# A nanobody against a bacterial xylose isomerase-like TIM barrel protein

A glutamate on a helix is the only acidic residue of this site on a bacterial xylose isomerase-like TIM barrel domain-containing protein. Nonpolar side chains and a β-strand lie beside it. The binder is a nanobody of 123 residues, numbered sequentially along the chain and not by an antibody scheme. All structures here are modeled, so every effect on binding is a prediction, not a measurement.

Target sequence: MGIKCDPANLHHAGWDYIEFLWRHGGRITHMHIKEHLYHAGALIAQPAAGMGSIHWGQVFCFLHEHCYQGYLVIEPHGERWTRDDLRYRGVTLSTRYIEQFLT

Starting nanobody: QVQLVESGGGLVQAGGSLRLSCAASESLRSFYAMGWFRQAPGPEREFVATIRLISGSTYYRNSVKGRFTISRDNAKNTVYLQMNNMKPEDTAVYYCAAQREMTFNFERYIDYWGQGTQVTVSS

A model of the two together, with the target as the first chain:
Amino acid sequence: MGIKCDPANLHHAGWDYIEFLWRHGGRITHMHIKEHLYHAGALIAQPAAGMGSIHWGQVFCFLHEHCYQGYLVIEPHGERWTRDDLRYRGVTLSTRYIEQFLT
Amino acid sequence: QVQLVESGGGLVQAGGSLRLSCAASESLRSFYAMGWFRQAPGPEREFVATIRLISGSTYYRNSVKGRFTISRDNAKNTVYLQMNNMKPEDTAVYYCAAQREMTFNFERYIDYWGQGTQVTVSS
Repeated sequence: MGIKCDPANLHHAGWDYIEFLWRHGGRITHMHIKEHLYHAGALIAQPAAGMGSIHWGQVFCFLHEHCYQGYLVIEPHGERWTRDDLRYRGVTLSTRYIEQFLT
Repeated sequence: QVQLVESGGGLVQAGGSLRLSCAASESLRSFYAMGWFRQAPGPEREFVATIRLISGSTYYRNSVKGRFTISRDNAKNTVYLQMNNMKPEDTAVYYCAAQREMTFNFERYIDYWGQGTQVTVSS
């Protein structure tokens, strides 16, 4: 049984996902890679990772510090980015963006 | 059920070359990454090389960098390992490996293994 962390969901619910990863990142087995784009306080898109408001560099800082070895699940979301062409393109773009943090 | 079939193993003299092939029973697009491990006499398989099939990025064990090249042919559902300037310490059973989902570390989460092919490097 694994513990899931979804930074976009934590942030949307008003939680400090960076503090969570800093203090508790060692217990996580599944990272969900979902992106939220906020403008003027409103969620206006759920695009590919790196195109929105989530600080992925800071997320991966703490994954490295905790020696995270688990899954990095790419989760397309939102009506626009789950359709045929954008779904495939979104997964590809998210994968390429997140791979910059892997060695 | 996924099958990975290695071929191309055999005997080679030090300094020589071999090319291993791994044919997958599915489209390579269904995997996040594929790669090669090897096992000399001893309990553990060691990582050799991987290719991330969406980005094309490749990664190698330090001791084989510059000598080994991993590549793929999507039309043939096949991944290759070109091994040049081979050394006696490269002697091992080589295993093809595949990973369904992205993980932080390729070495820990292998979903599918081939049966292995023997590579022997004589001095």

Initially, the binder's CDR1 and CDR2 face the helix carrying target E99, while CDR3 runs along the strand at target Y71 and L72. Each step makes one or more swaps in the running best, which begins as the starting nanobody.

## CDR2 and CDR3 at the flanks

Step 1, I to P at position 54 in CDR2, is predicted to be neutral. The isoleucine rests against target T92 and T95, whereas proline touches V91 and T95 and makes a backbone hydrogen bond to T92. Binder S57 gains a hydrogen bond to target E99 as binder Y32 loses one, so the changes may cancel. The swap is not kept.

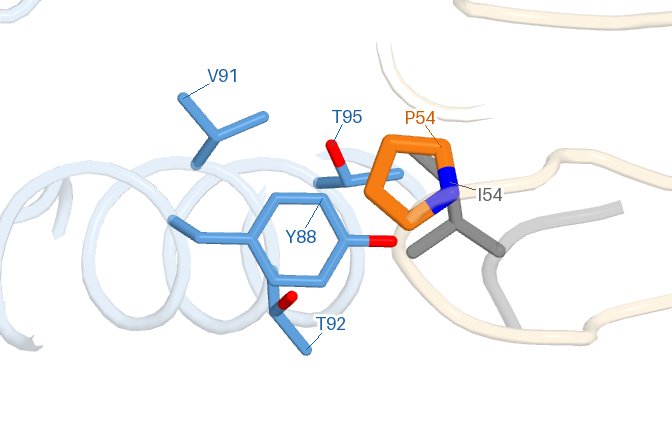
I to P at position 54 near target Y88, V91, T92 and T95, with the old side chain gray, the new one orange and target residues blue. The close-ups each come from a single predicted structure, whose polar contacts are dashed; the description keeps to bonds found in a majority of the models.

In step 2, Y to T at position 109 in CDR3 scores level with the running best. The tyrosine covers target Q69, G70 and Y71, but threonine reaches only Y71. The extra coverage appears to add little, and tyrosine stays.

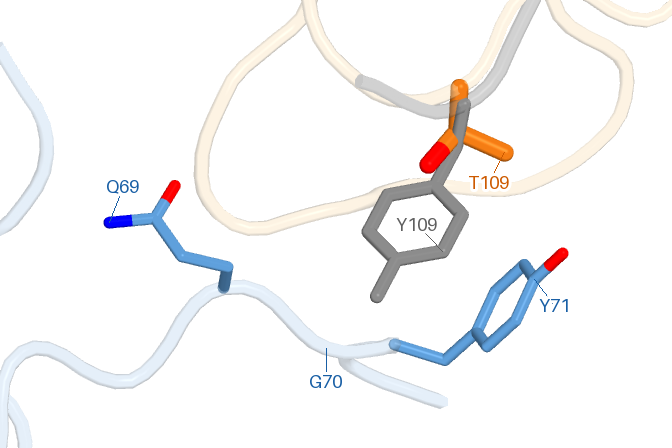
Y to T at position 109, with target Q69, G70 and Y71.

Step 3 tries Y to H at position 109, again with no predicted change. Histidine trades the tyrosine's packing for a hydrogen bond to the backbone of target Q69. The position seems tolerant, and the running best stands.

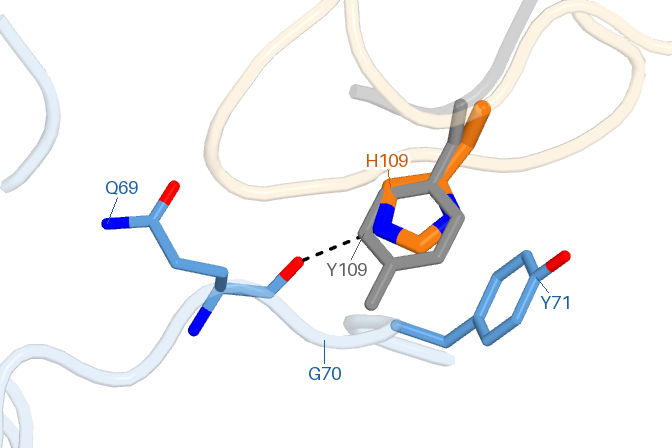
Y to H at position 109, with target Q69, G70 and Y71.

## Between strand and helix

Step 4, M to Y at position 102 in CDR3, gives a predicted loss. The methionine pairs its backbone with target L72 and lies among L72, T95 and I98. With tyrosine, the complex cannot be modeled reliably. A rigid ring may not suit the space that a flexible chain fills.

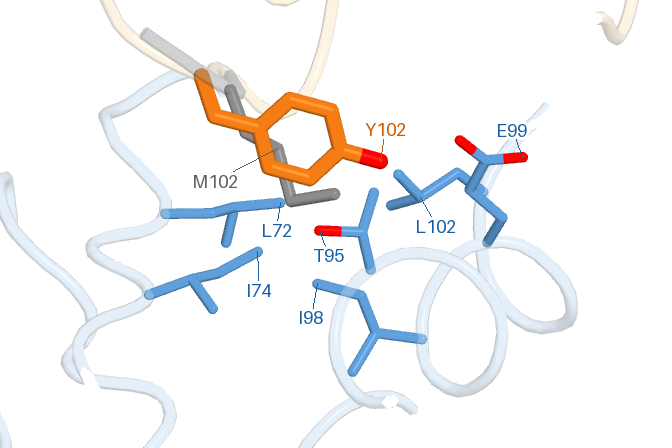
M to Y at position 102, with target L72, I74, T95, I98, E99 and L102.

In step 5, Y to R at position 32 in CDR1 is predicted to be beneficial. The tyrosine touches target T95 and hydrogen-bonds to E99, yet arginine has no consistent target contact. Binder S57 picks up a hydrogen bond to target E99, while binder M102 loses contact with T95 and I98. These contacts do not clearly explain the gain. The variant becomes the running best.

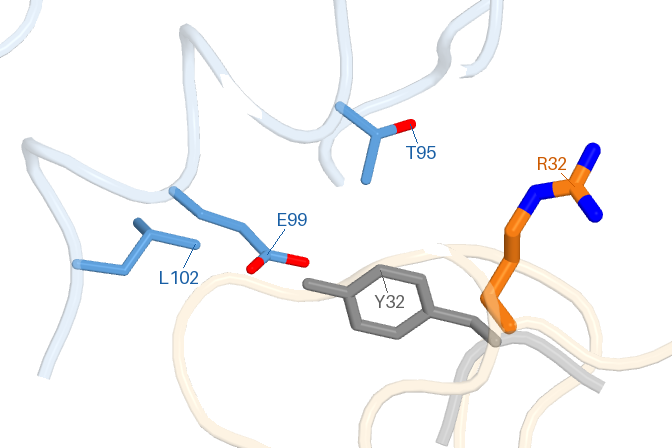
Y to R at position 32, with target T95, E99 and L102.

Step 6, M to I at position 102, scores below the new running best. Isoleucine keeps the backbone pairing and packing with target L72, and touches T95 instead of E99. Its branched shape may fit less well than methionine, which stays.

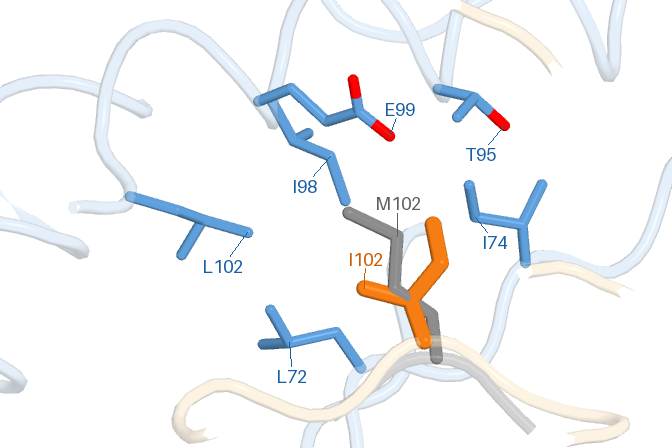
M to I at position 102, with target L72, I74, T95, I98, E99 and L102.

Step 7, T to V at position 103 in CDR3, is predicted to be deleterious. Both residues lie against target Y71, so the contacts offer no explanation. Valine has a methyl in place of the hydroxyl, which suggests that polarity matters here. Threonine is retained.

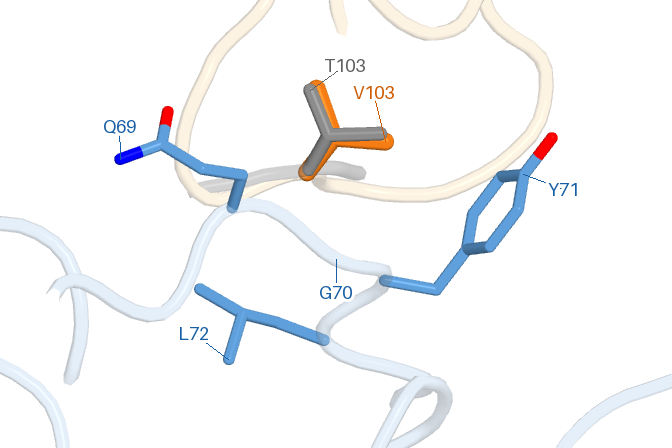
T to V at position 103, with target Q69, G70, Y71 and L72.

## Around the rim

In step 8, R to S at position 29 in CDR1 is neutral in the prediction. The arginine only grazes target Y88, so little is lost when serine makes no lasting contact. The swap is set aside.

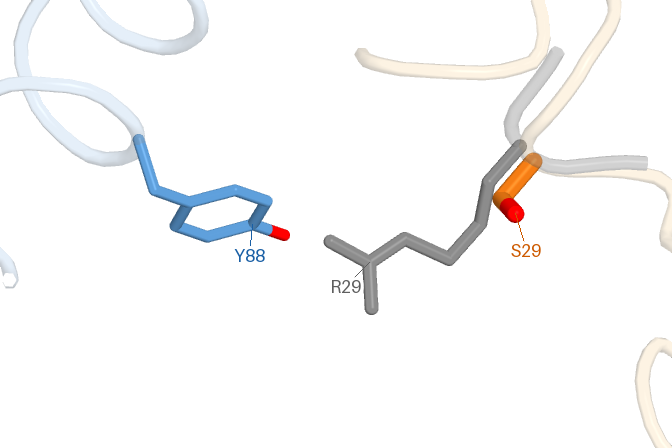
R to S at position 29, with target Y88.

Step 9, S to W at position 55 in CDR2, brings a large predicted loss. The serine hydrogen-bonds to target E99. Tryptophan instead bonds to the backbone of target T92 and spreads over T92, T95 and R96. The added surface apparently cannot replace a small hydroxyl suited to the carboxylate, and serine stays.

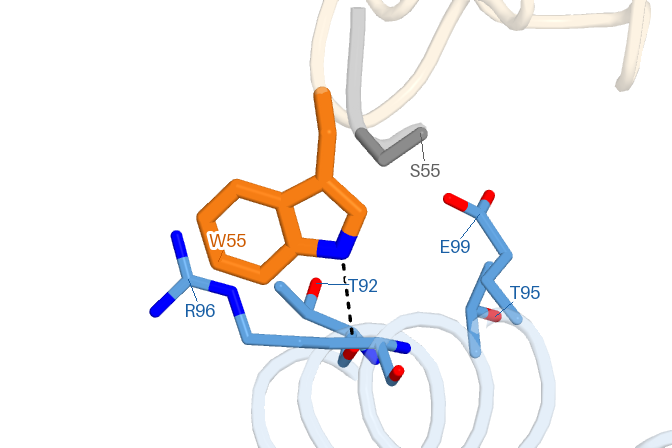
S to W at position 55, with target T92, T95, R96 and E99.

Step 10, R to T at position 108 in CDR3, scores about the same as the running best. A marginal contact with target Q69 becomes a hydrogen bond to its backbone. Such a bond may earn little where water competes for it, and arginine remains.

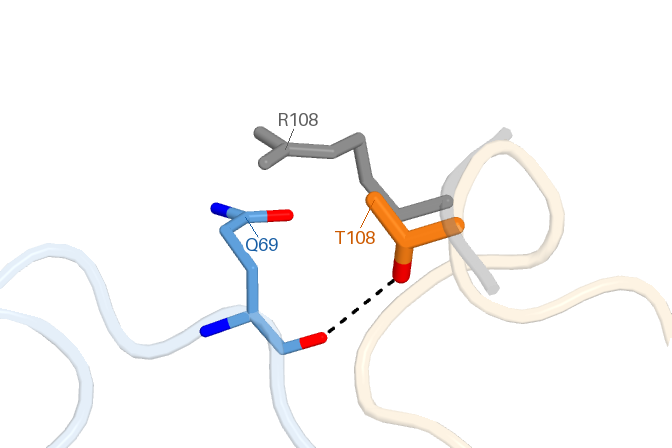
R to T at position 108, with target Q69.

Step 11 combines R to F at position 52, S to Q at position 57 and Y to F at position 109, and scores far below the running best. Beforehand, binder R52 and S57 contact target E99, and binder Y109 covers target Q69 to Y71. The variant has no dependable binding pose and is dropped. The earlier tolerance at 109 points toward the glutamate's partners, but no single swap can be blamed.

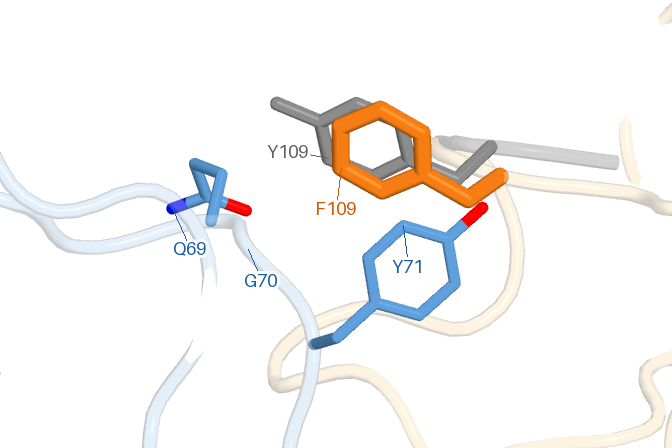
Y to F at position 109, with target Q69, G70 and Y71.

## The helix face and the strand

Step 12, I to H at position 54, yields a predicted gain. Packing on target T92 and T95 gives way to contact with V91 and a backbone hydrogen bond to T92. Proline made both of those without benefit, so the gain may arise nearby. Binder R52 now forms a salt bridge with target E99, binder R32 bonds to the backbone of target I74, and binder S55 touches target T95. Histidine is carried forward.

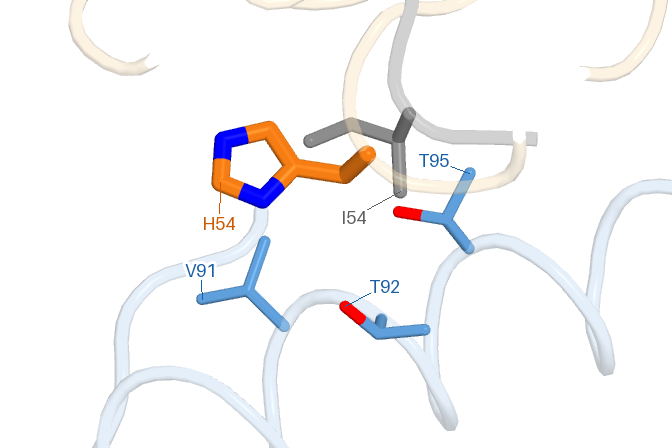
I to H at position 54, with target V91, T92 and T95.

In step 13, M to N at position 102 is predicted to be strongly deleterious. Methionine here lies against target L72, T95 and I98, and with asparagine no reliable pose emerges. In this arrangement, a short polar amide is probably a poor match for a largely nonpolar pocket. The swap is not kept.

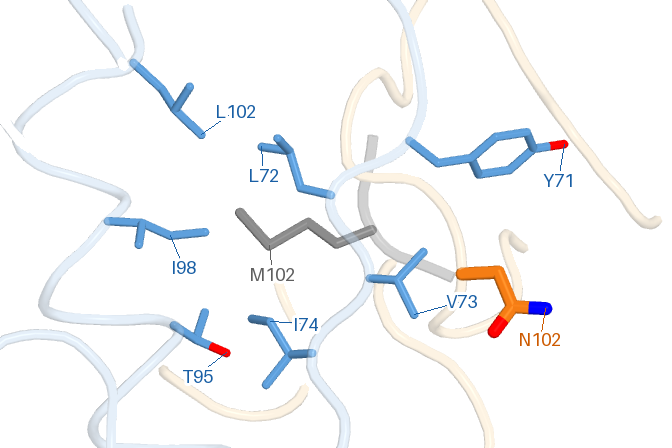
M to N at position 102, with the variant laid onto the earlier design's pose, near target Y71, L72, V73, I74, T95, I98 and L102.

Step 14 combines R to N at position 32, M to N at position 102 and I to V at position 110, for a large predicted gain. The pose shifts. Position 32 gives up its contacts with target I74 and V91, and position 110 has no steady contact before or after.

CDR3 moves two residues along the target strand. Binder N102 pairs its backbone with target I74 and touches V91, while binder F104 takes over the pairing with target L72 and the pocket at T95 and I98. Binder H54 adds packing on target T92 and T95. Asparagine at 102 may be acceptable now because it no longer has to fill that pocket. The credit cannot be divided among the swaps, and all three enter the running best.

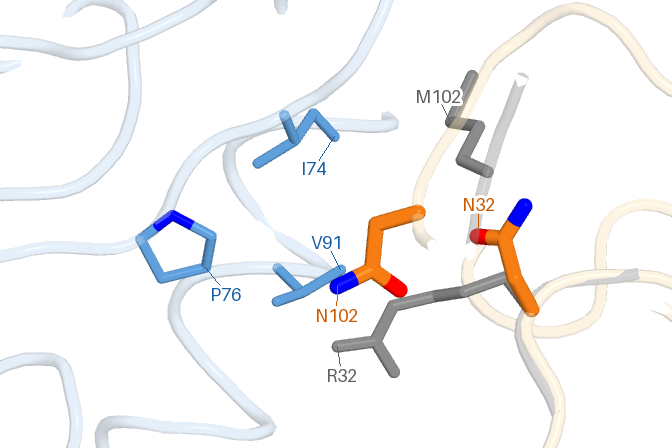
M to N at position 102 and R to N at position 32, with the old binder laid onto the new pose, near target I74, P76 and V91.

## CDR1 beside target Y88

Step 15, R to W at position 29, scores far below the running best. The arginine now rests against target Y88, and the tryptophan variant cannot be placed with confidence. The bulky ring may crowd this edge, so arginine stays.

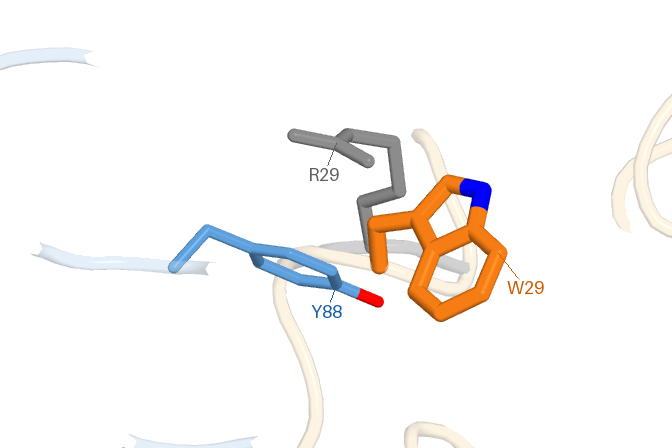
R to W at position 29, with the variant laid onto the earlier design's pose, near target Y88.

Step 16, R to Y at position 29, also gives a large predicted loss and is discarded. Tyrosine keeps the contact with target Y88, but binder E101 and T103 both lose touch with target V73. A ring here may disturb how CDR3 sits on the strand.

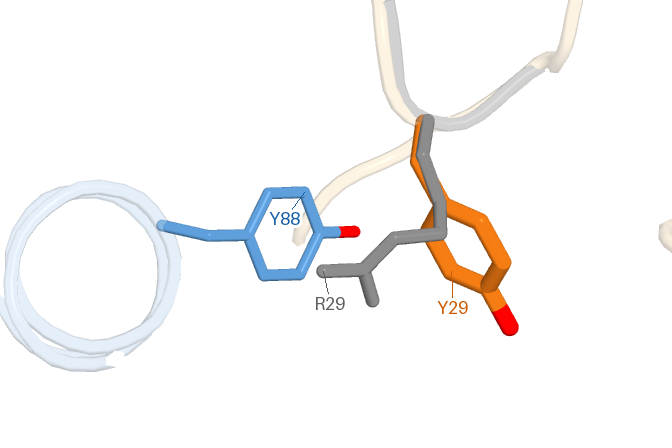
R to Y at position 29, with target Y88.

## What the target wants from a binder

The best design is that of step 14, which scores far above the start and has a confidently predicted interface. Relative to the start, it has Y to N at position 32, I to H at position 54, M to N at position 102 and I to V at position 110.

Final nanobody: QVQLVESGGGLVQAGGSLRLSCAASESLRSFNAMGWFRQAPGPEREFVATIRLHSGSTYYRNSVKGRFTISRDNAKNTVYLQMNNMKPEDTAVYYCAAQRENTFNFERYVDYWGQGTQVTVSS

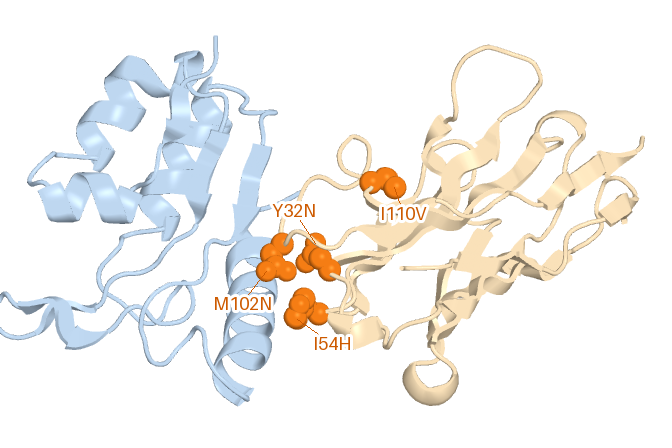
The final complex, with the target pale blue, the binder pale orange and side chains that differ from the start as orange spheres.

The predictions favor a CDR3 that hydrogen-bonds to the target backbone from G70 to I74 through binder positions 102 to 105. A large nonpolar side chain, here binder F104, belongs among target L72, I74, T95, I98 and L102. Threonine suits binder position 103, beside target Y71 and V73. On the helix, the models favor binder H54 against target Y88, V91, T92 and T95. They also favor a positive charge and small hydroxyls around target E99, supplied by binder R52, S55 and S57.

The predictions argue against aromatic rings at binder position 29, tryptophan at 55, valine at 103 and replacing several of the glutamate's partners at once. Positions 108 and 109 appear permissive, at least in the earlier pose. Position 102 depends on context: methionine is favored while it occupies the pocket, and asparagine only together with the swaps that accompany the shifted pose.